# Reading an antibody interface against a Streptomyces protein, one side chain at a time

The target was a resolvase/invertase-type recombinase catalytic domain-containing protein from Streptomyces, with this sequence: MNDSLWGRLSAEGQQEVDRLIAAGRNVQAILVMRECATGLKPGIHECVDLLDWRFIALRQASDER

The starting binder was an antibody Fv: VH: QVQLVQSGAEVKKPGASVKVSCKASGYTFDFHFTHWVRQAPGQGLEWMGVILYSGGYTKYAPRLQDRVTMTRDTSTSTVYMELSSLRSEDTAVYYCARYDRDFDDIDRSKLYWGQGTTVTVSS VL: DVVMTQSPLSLPVTLGQPASISCKSSQSLLDSDGINGLNWFQQRPGQSPRRLIYKASTRDSGVPDRFSGSGSGTDFTLKISRVEAEDVGVYYCMQSYLLPWTFGQGTRLEIK

Predicted starting complex, target first:
């Protein structure tokens, strides 16, 4: 839980990642994950997995409206 | 081809604050990281922090986090670093360093440096 | 913080001869993608730093091919195959694997 890549981003970092994903700026979202996460720099495959998860989460939030 | 121009030299007394600007010339990019690095006379380089231009996200060196603030003004393509409660050991040349990643090859980057801003703190 | 240790700290070299600078980190700089977050900078007298090498061995744009980097994990080397007068300055290694970025102490290269 504390080790998840998402949890290694501050609230501000999480918001920026979601904003970039919503705007279709996937490469920039991965760059935020890699450069702003605390602890060990995440690998690209970890970042892509998080991107996919957040994309789905953002779609689900939009559908619940 | 990006040029970073920093504000001019400053002389300050202990306890004062200084705000250094770093302005990019040319057309506007909205996504880049700007790092700040300082160098005391005759010393090596010390990383101070980073600001993400697009969202204003910042992270600061733990030794400085109580005294440093980084901001940006997207209307002027300018990044700022402010250091408060100045001490004589804050005398240094302060550099901005802008980091542009290649979106087609995320491992490739370009790094641009400002010319440096000398800040002298003396009583 | 990751401690970066350079040697030598002073490096007098005869023009045209090779030079070698060592940098050691207190922990591995190799990420899960196999990329080393190790950079080499040159700072000429009175100038801003200039990146020479990133990813331990990738030469930056416009850097002469007489500069090369090698190493992985914790042990890294910058080599200059034939020192020229313009190479005078201080050389720093820097790790960009973790924040805060940390620098070596610097190696002053001089022509003897």
């Amino acid at each position: 839980m504390n080790d998840s890549l998402w949890g290694r981003l501050s609230a501000e970092g999480q918001q920026e990642v979601d904003r970039l994903i919503a705007a279709g700026r996937n490469v920039q979202a991965i760059l935020v994950m890699r450069e702003c996460a605390t602890g060990l720099k995440p690998g690209i495959h970890e970042c892509v997995d998080l991107l996919d998860w957040r994309f789905i989460a953002l779609r689900q939030a939009s559908d619940e409206r | 081809q990006v040029q970073l121009v920093q504000s001019g030299a400053e002389v300050k007394k202990p306890g004062a604050s200084v705000k250094v600007s770093c302005k990019a010339s040319g057309y506007t990019f909205d996504f880049h990281f700007t790092h700040w690095v300082r160098q005391a006379p005759g010393q090596g380089l010390e990383w101070m922090g980073v600001i993400l231009y697009s969202g204003g996200y910042t992270k600061y060196a733990p030794r400085l986090q109580d005294r440093v603030t980084m901001t940006r003004d997207t209307s002027t393509s300018t990044v700022y670093m402010e250091l408060s409660s100045l001490r004589s050991e804050d005398t240094a040349v302060y550099y901005c360093a802008r980091y542009d990643r290649d979106f087609d090859d995320i491992d490739r980057s370009k790094l641009y440096w400002g010319q440096g801003t000398t800040v002298t703190v003396s009583s | 913080d990751v401690v970066m240790t350079q040697s030598p700290l002073s490096l007098p070299v005869t023009l045209g001869q090779p030079a070698s600078i060592s940098c050691k980190s207190s922990q591995s700089l190799l990420d899960s993608d196999g990329i080393n977050g190790l950079n080499w900078f040159q700072q000429r007298p009175g100038q801003s730093p200039r990146r020479l090498i990133y990813k331990a061995s990738t030469r930056d744009s416009g850097v002469p091919d007489r500069f090369s980097g090698s190493g992985s994990g914790t042990d890294f080397t910058l080599k200059i195959s034939r020192v020229e007068a313009e190479d005078v300055g201080v050389y720093y290694c820097m790790q960009s694997y973790l924040l805060p970025w940390t620098f070596g102490q610097g190696t002053r290269l001089e022509i003897k």

The site combined helical target residues, including Glu16, Gln28, Leu31, Arg34, Glu35 and Cys36, with a loop running from Thr38 to Gly43. The heavy chain mainly faced the helices, and the light chain mainly faced the loop. Binder residues carry the prefix H: or L:, and unprefixed residues belong to the target. Numbering runs sequentially along each chain and follows no antibody scheme.

All structures and binding outcomes here were computed, and none was measured. Each variant added one mutation to the incumbent, the best design up to that point, and was compared with it.

## The helical face and the adjoining loop

Provided H:F31L was present, the binder's hold on the target was predicted to loosen. In CDR-H1, H:Phe31 had rested against target Gln28, Leu31 and Val32, whereas the leucine variant could not be placed reliably on the target. Leucine is also hydrophobic, but it lacks the broad face of a ring, which may have been needed to span this patch. The starting design remained the incumbent.

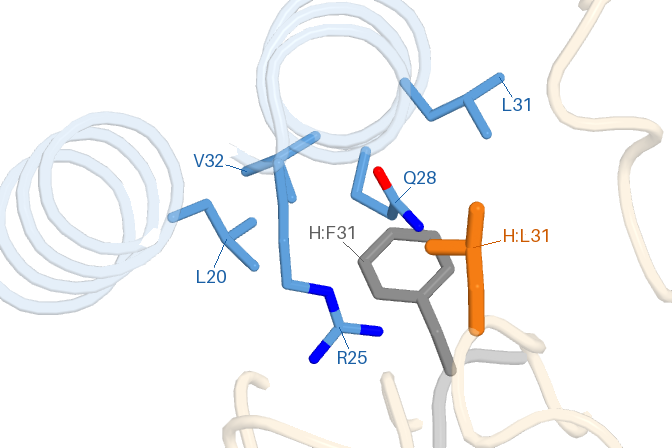
H:F31L is laid onto the earlier design's pose near target Gln28, Leu31 and Val32, with the old side chain gray, the new one orange and target residues blue. Throughout, dashed lines are the polar contacts of just the one model drawn; a bond that most other predictions lack is treated as absent in the text.

The L:L98D mutation compromised predicted affinity for the target. L:Leu98, in CDR-L3, had made a nonpolar contact with target Leu40, and with aspartate no dependable binding geometry emerged. A carboxylate pressed against a leucine gives up water and gets no polar partner in return, a likely reason for the loss.

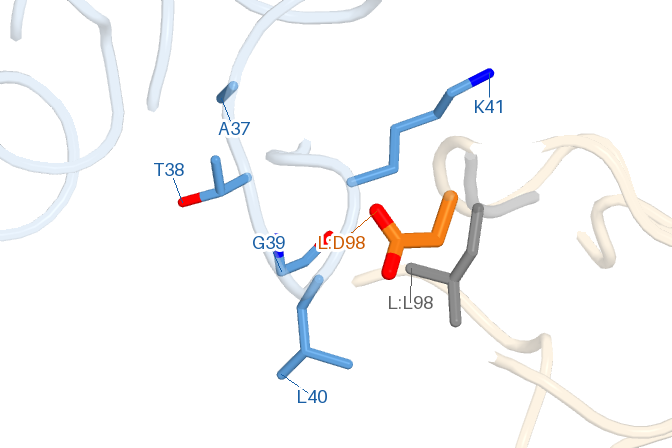
L:L98D is shown beside target Gly39, Leu40 and Lys41.

With L:D31L, modelled binding weakened. L:Asp31 of CDR-L1 had formed a salt bridge with target Arg34. The variant's position on the target was uncertain, so its contacts could not be read. Leucine resembles aspartate in shape but has no charge, suggesting that the charge or polarity mattered in this design.

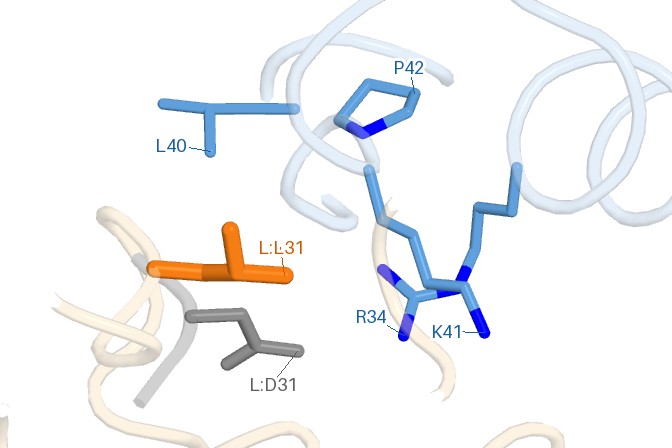
L:D31L appears with target Arg34, Leu40, Lys41 and Pro42.

The H:F33M variant of the binder lost predicted affinity. The ring of H:Phe33, in CDR-H1, had lain against target Leu31, Glu35 and Cys36, while methionine yielded no trustworthy complex. A flexible chain pays more to be held still than a rigid ring does, and it probably covered this surface less well.

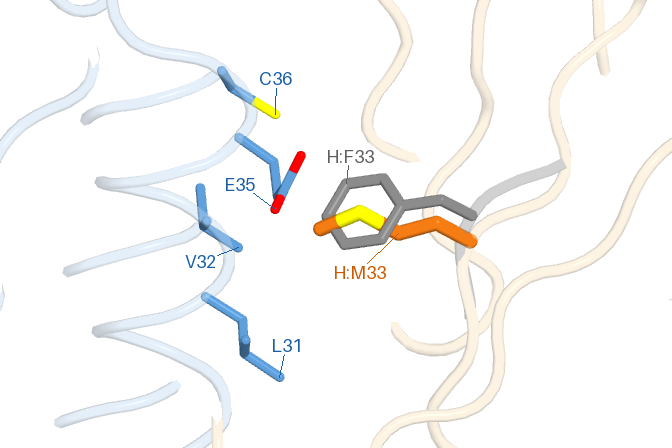
H:F33M is shown near target Leu31, Val32, Glu35 and Cys36.

When L:S96T was present, the binder's grip was expected to slacken. L:Ser96 of CDR-L3 had hydrogen-bonded to target Lys41 through its own backbone, and the variant had no well-defined placement. Threonine offers the same backbone atoms, so that contact did not explain the result. Its extra methyl group may have disturbed the shape of the CDR.

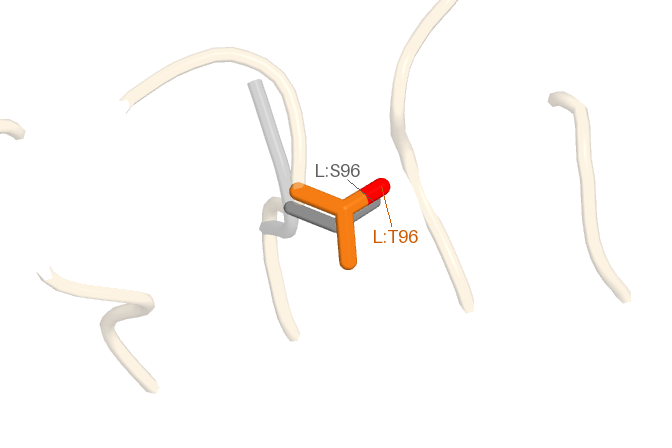
L:S96T is shown with no target residue close enough to be drawn.

The H:S54D mutation reduced computed affinity. In CDR-H2, the hydroxyl of H:Ser54 had made a hydrogen bond with target Glu16. No reliable structure showed where the aspartate went, but in the same spot it would have set one negative charge against another. The starting design was still the incumbent.

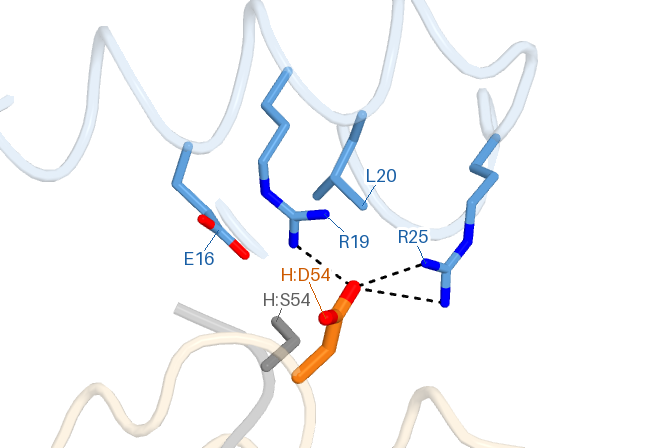
H:S54D appears with target Glu16, Arg19, Leu20 and Arg25.

## The heavy chain around target Glu35 and Glu16

With H:R101Y, predicted binding improved greatly. H:Arg101 of CDR-H3 had touched target Leu31 and formed a salt bridge with Glu35, but it also sat close to the positive charge of Lys41. Tyrosine kept the Leu31 contact, lay against Glu35 and hydrogen-bonded to it. The gain plausibly came from adding packing while removing repulsion, which is why a salt bridge should be judged together with its neighbours.

Elsewhere, the backbone hydrogen bond from L:Ser96 to target Lys41 disappeared, so it was evidently dispensable here. This variant became the incumbent.

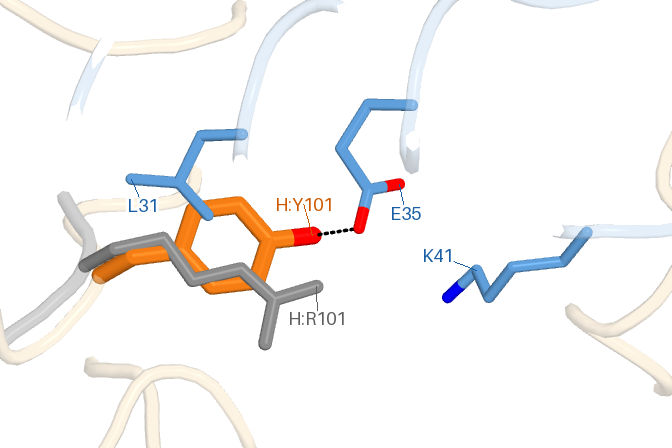
H:R101Y is shown among target Leu31, Glu35 and Lys41.

The H:Y57K variant suffered a large loss of predicted affinity and was set aside. H:Tyr57, in CDR-H2, had covered target Glu12, Gly13 and Cys36 and hydrogen-bonded to the Cys36 backbone. With lysine, the complex could not be modelled with confidence. A nearby glutamate can make a positive charge look attractive, but this position seemed to depend more on nonpolar packing.

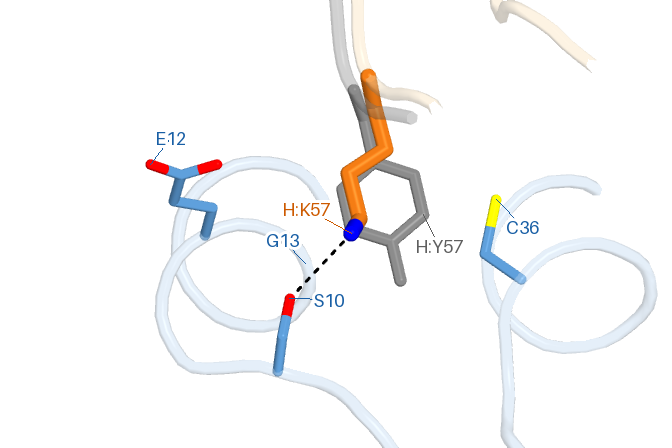
H:Y57K appears beside target Ser10, Glu12, Gly13 and Cys36.

Provided H:F33L was in place, the modelled hold on the target loosened. In the incumbent, H:Phe33 contacted target Leu31 and Glu35. Leucine retained Glu35 but no longer reached Leu31, and that missing hydrophobic contact was the likely cost.

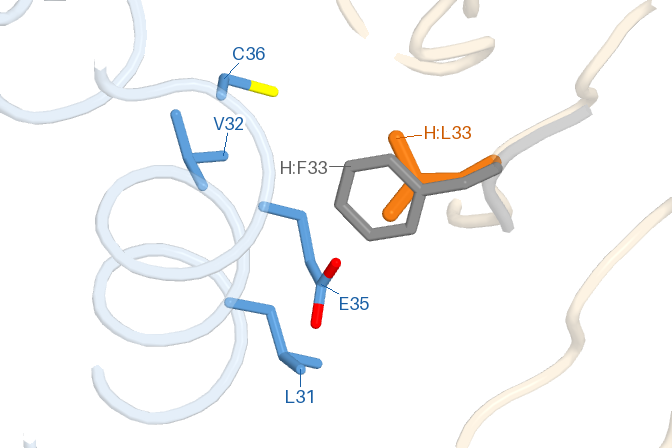
H:F33L is shown with target Leu31, Val32, Glu35 and Cys36.

The H:F33I mutation severely compromised predicted affinity. Where phenylalanine had met target Leu31 and Glu35, isoleucine left no credible bound arrangement. Its branch next to the backbone may have fitted the space poorly. Methionine, leucine and isoleucine had all fallen short, implying that hydrophobicity alone could not replace the ring, and H:Phe33 stayed.

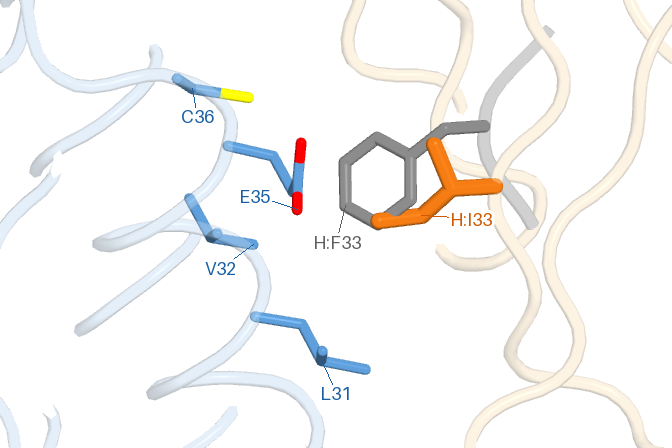
H:F33I appears near target Leu31, Val32, Glu35 and Cys36.

With H:S54R, computed binding weakened sharply. In this incumbent H:Ser54 only grazed target Glu16 and Arg19, yet the arginine variant could not be positioned reliably. Both charge signs had now fared worse than serine. A position near both an acidic and a basic residue probably suited a small, neutral side chain, and the serine was retained.

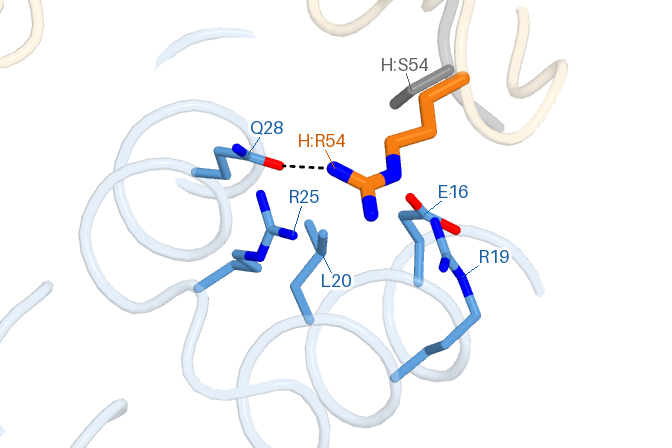
H:S54R is shown near target Glu16, Arg19, Leu20 and Arg25.

## Packing around target Leu40, Cys36 and Val27

The L:Y97I variant gained a great deal of predicted affinity. L:Tyr97 of CDR-L3 had leaned on target Leu40 and Lys41, with a backbone-to-backbone hydrogen bond to Lys41. Isoleucine preserved that bond and the Leu40 contact but gave up the packing against Lys41.

Other contacts shifted too. L:Ser32 gained a hydrogen bond to the backbone of target Gly43, and L:Asp33 gained one to His45 while losing its salt bridge with Arg34 and its packing against Ile44. H:Tyr57 lost its bond to the Cys36 backbone. Removing the bulky ring may have let the binder settle differently, though no single contact explained so large a gain. The variant became the incumbent, carrying H:R101Y with it.

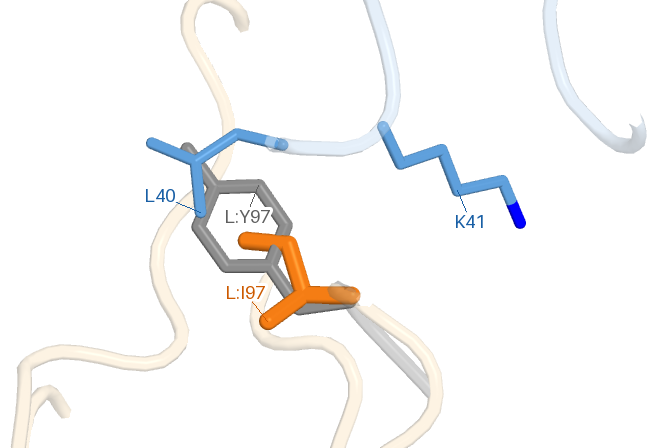
L:Y97I appears beside target Leu40 and Lys41.

Once H:Y57I was present, the binder's hold was predicted to tighten. Tyrosine had contacted target Glu12, Gly13 and Cys36, whereas isoleucine contacted Glu12, Glu16 and Cys36. H:Ser54 gained a hydrogen bond to Arg19, H:Lys59 came against Cys36, and L:Asp33 regained its packing with Ile44. Meanwhile, H:Phe31 lost a contact with Leu20 and H:Leu52 lost one with Glu16.

Taken with the lysine result, this suggested that the position favored uncharged packing but did not need a ring. Even glutamates offer nonpolar methylene groups for such contact. The mutation joined the incumbent.

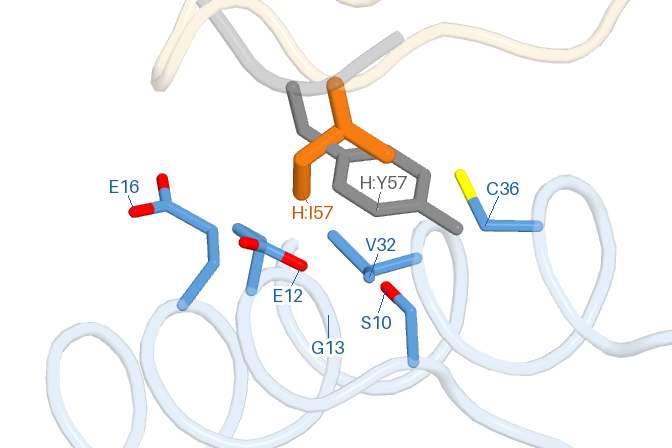
H:Y57I is shown among target Glu12, Gly13, Glu16 and Cys36.

The L:I97E mutation left predicted affinity about the same. Glutamate lost the isoleucine's contact with target Leu40 but kept the backbone bond to Lys41, and L:Ser96 recovered its own backbone bond to Lys41. These changes may have offset each other. Since two such different side chains performed alike, the earlier gain here probably owed more to removing tyrosine than to adding isoleucine. The incumbent kept L:Ile97.

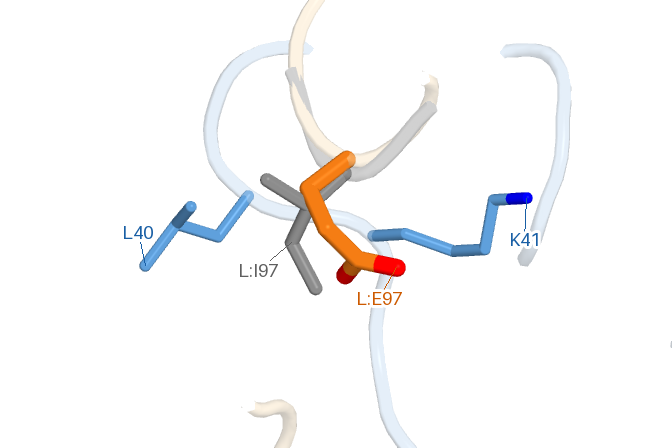
L:I97E is shown next to target Leu40 and Lys41.

With H:F103L, modelled binding held roughly steady. H:Phe103 of CDR-H3 had lain across target Val27, Gln28 and Leu31, and leucine kept Val27 and Gln28. Losing Leu31 had accompanied a penalty in H:F33L but seemed to cost little here, so contacts with the same target residue need not be equally valuable. The mutation was not carried forward.

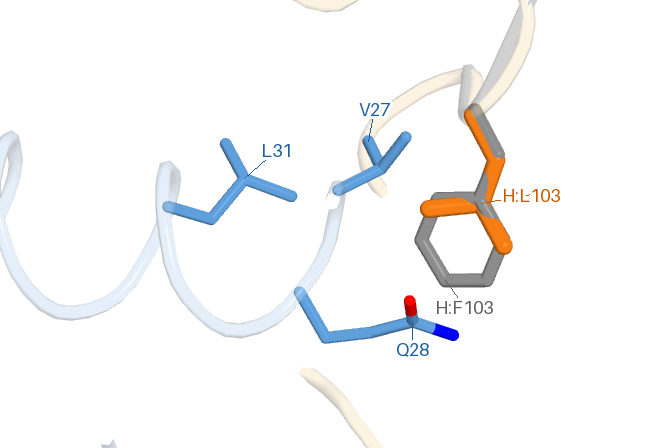
H:F103L appears with target Val27, Gln28 and Leu31.

## The interface as a whole

The best design combined H:Y57I, H:R101Y and L:Y97I. It had a confidently modelled interface and was predicted to bind far better than the starting design.

Its sequence was: VH: QVQLVQSGAEVKKPGASVKVSCKASGYTFDFHFTHWVRQAPGQGLEWMGVILYSGGITKYAPRLQDRVTMTRDTSTSTVYMELSSLRSEDTAVYYCARYDYDFDDIDRSKLYWGQGTTVTVSS VL: DVVMTQSPLSLPVTLGQPASISCKSSQSLLDSDGINGLNWFQQRPGQSPRRLIYKASTRDSGVPDRFSGSGSGTDFTLKISRVEAEDVGVYYCMQSILLPWTFGQGTRLEIK

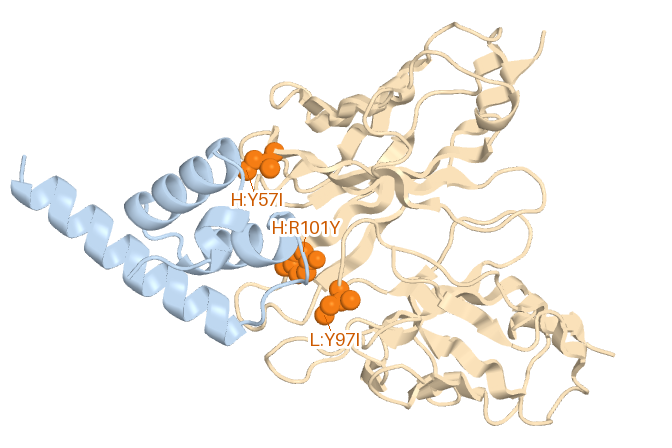
The whole final complex is shown with the target pale blue, the binder pale orange and the side chains changed by H:Y57I, H:R101Y and L:Y97I as orange spheres.

The predictions favored aromatic side chains around target Leu31 and Glu35: H:Phe31, H:Phe33 and H:Tyr101, the last also hydrogen-bonding to Glu35. Around these, they favored a compact hydrophobic residue at H:57 against Cys36 and a small hydroxyl at H:54 for Glu16 and Arg19. Either phenylalanine or leucine served at H:103.

Along the target loop, they favored nonpolar L:Leu98 against Leu40, and isoleucine or glutamate at L:97, whose backbone bonded to Lys41. Aspartate was preferred to leucine at L:31 in the starting design, although target Arg34 paired with H:Asp107 in the final one. H:Asp30, H:Ile106, L:Ser32 and L:Asp33 also made contacts, but no variant tested their importance.

The predictions argued against aliphatic replacements for the CDR-H1 rings at H:31 and H:33, charge of either sign at H:54, lysine at H:57, and arginine at H:101 beside target Lys41. On the light chain, they disfavored threonine at L:96, tyrosine at L:97 and aspartate at L:98.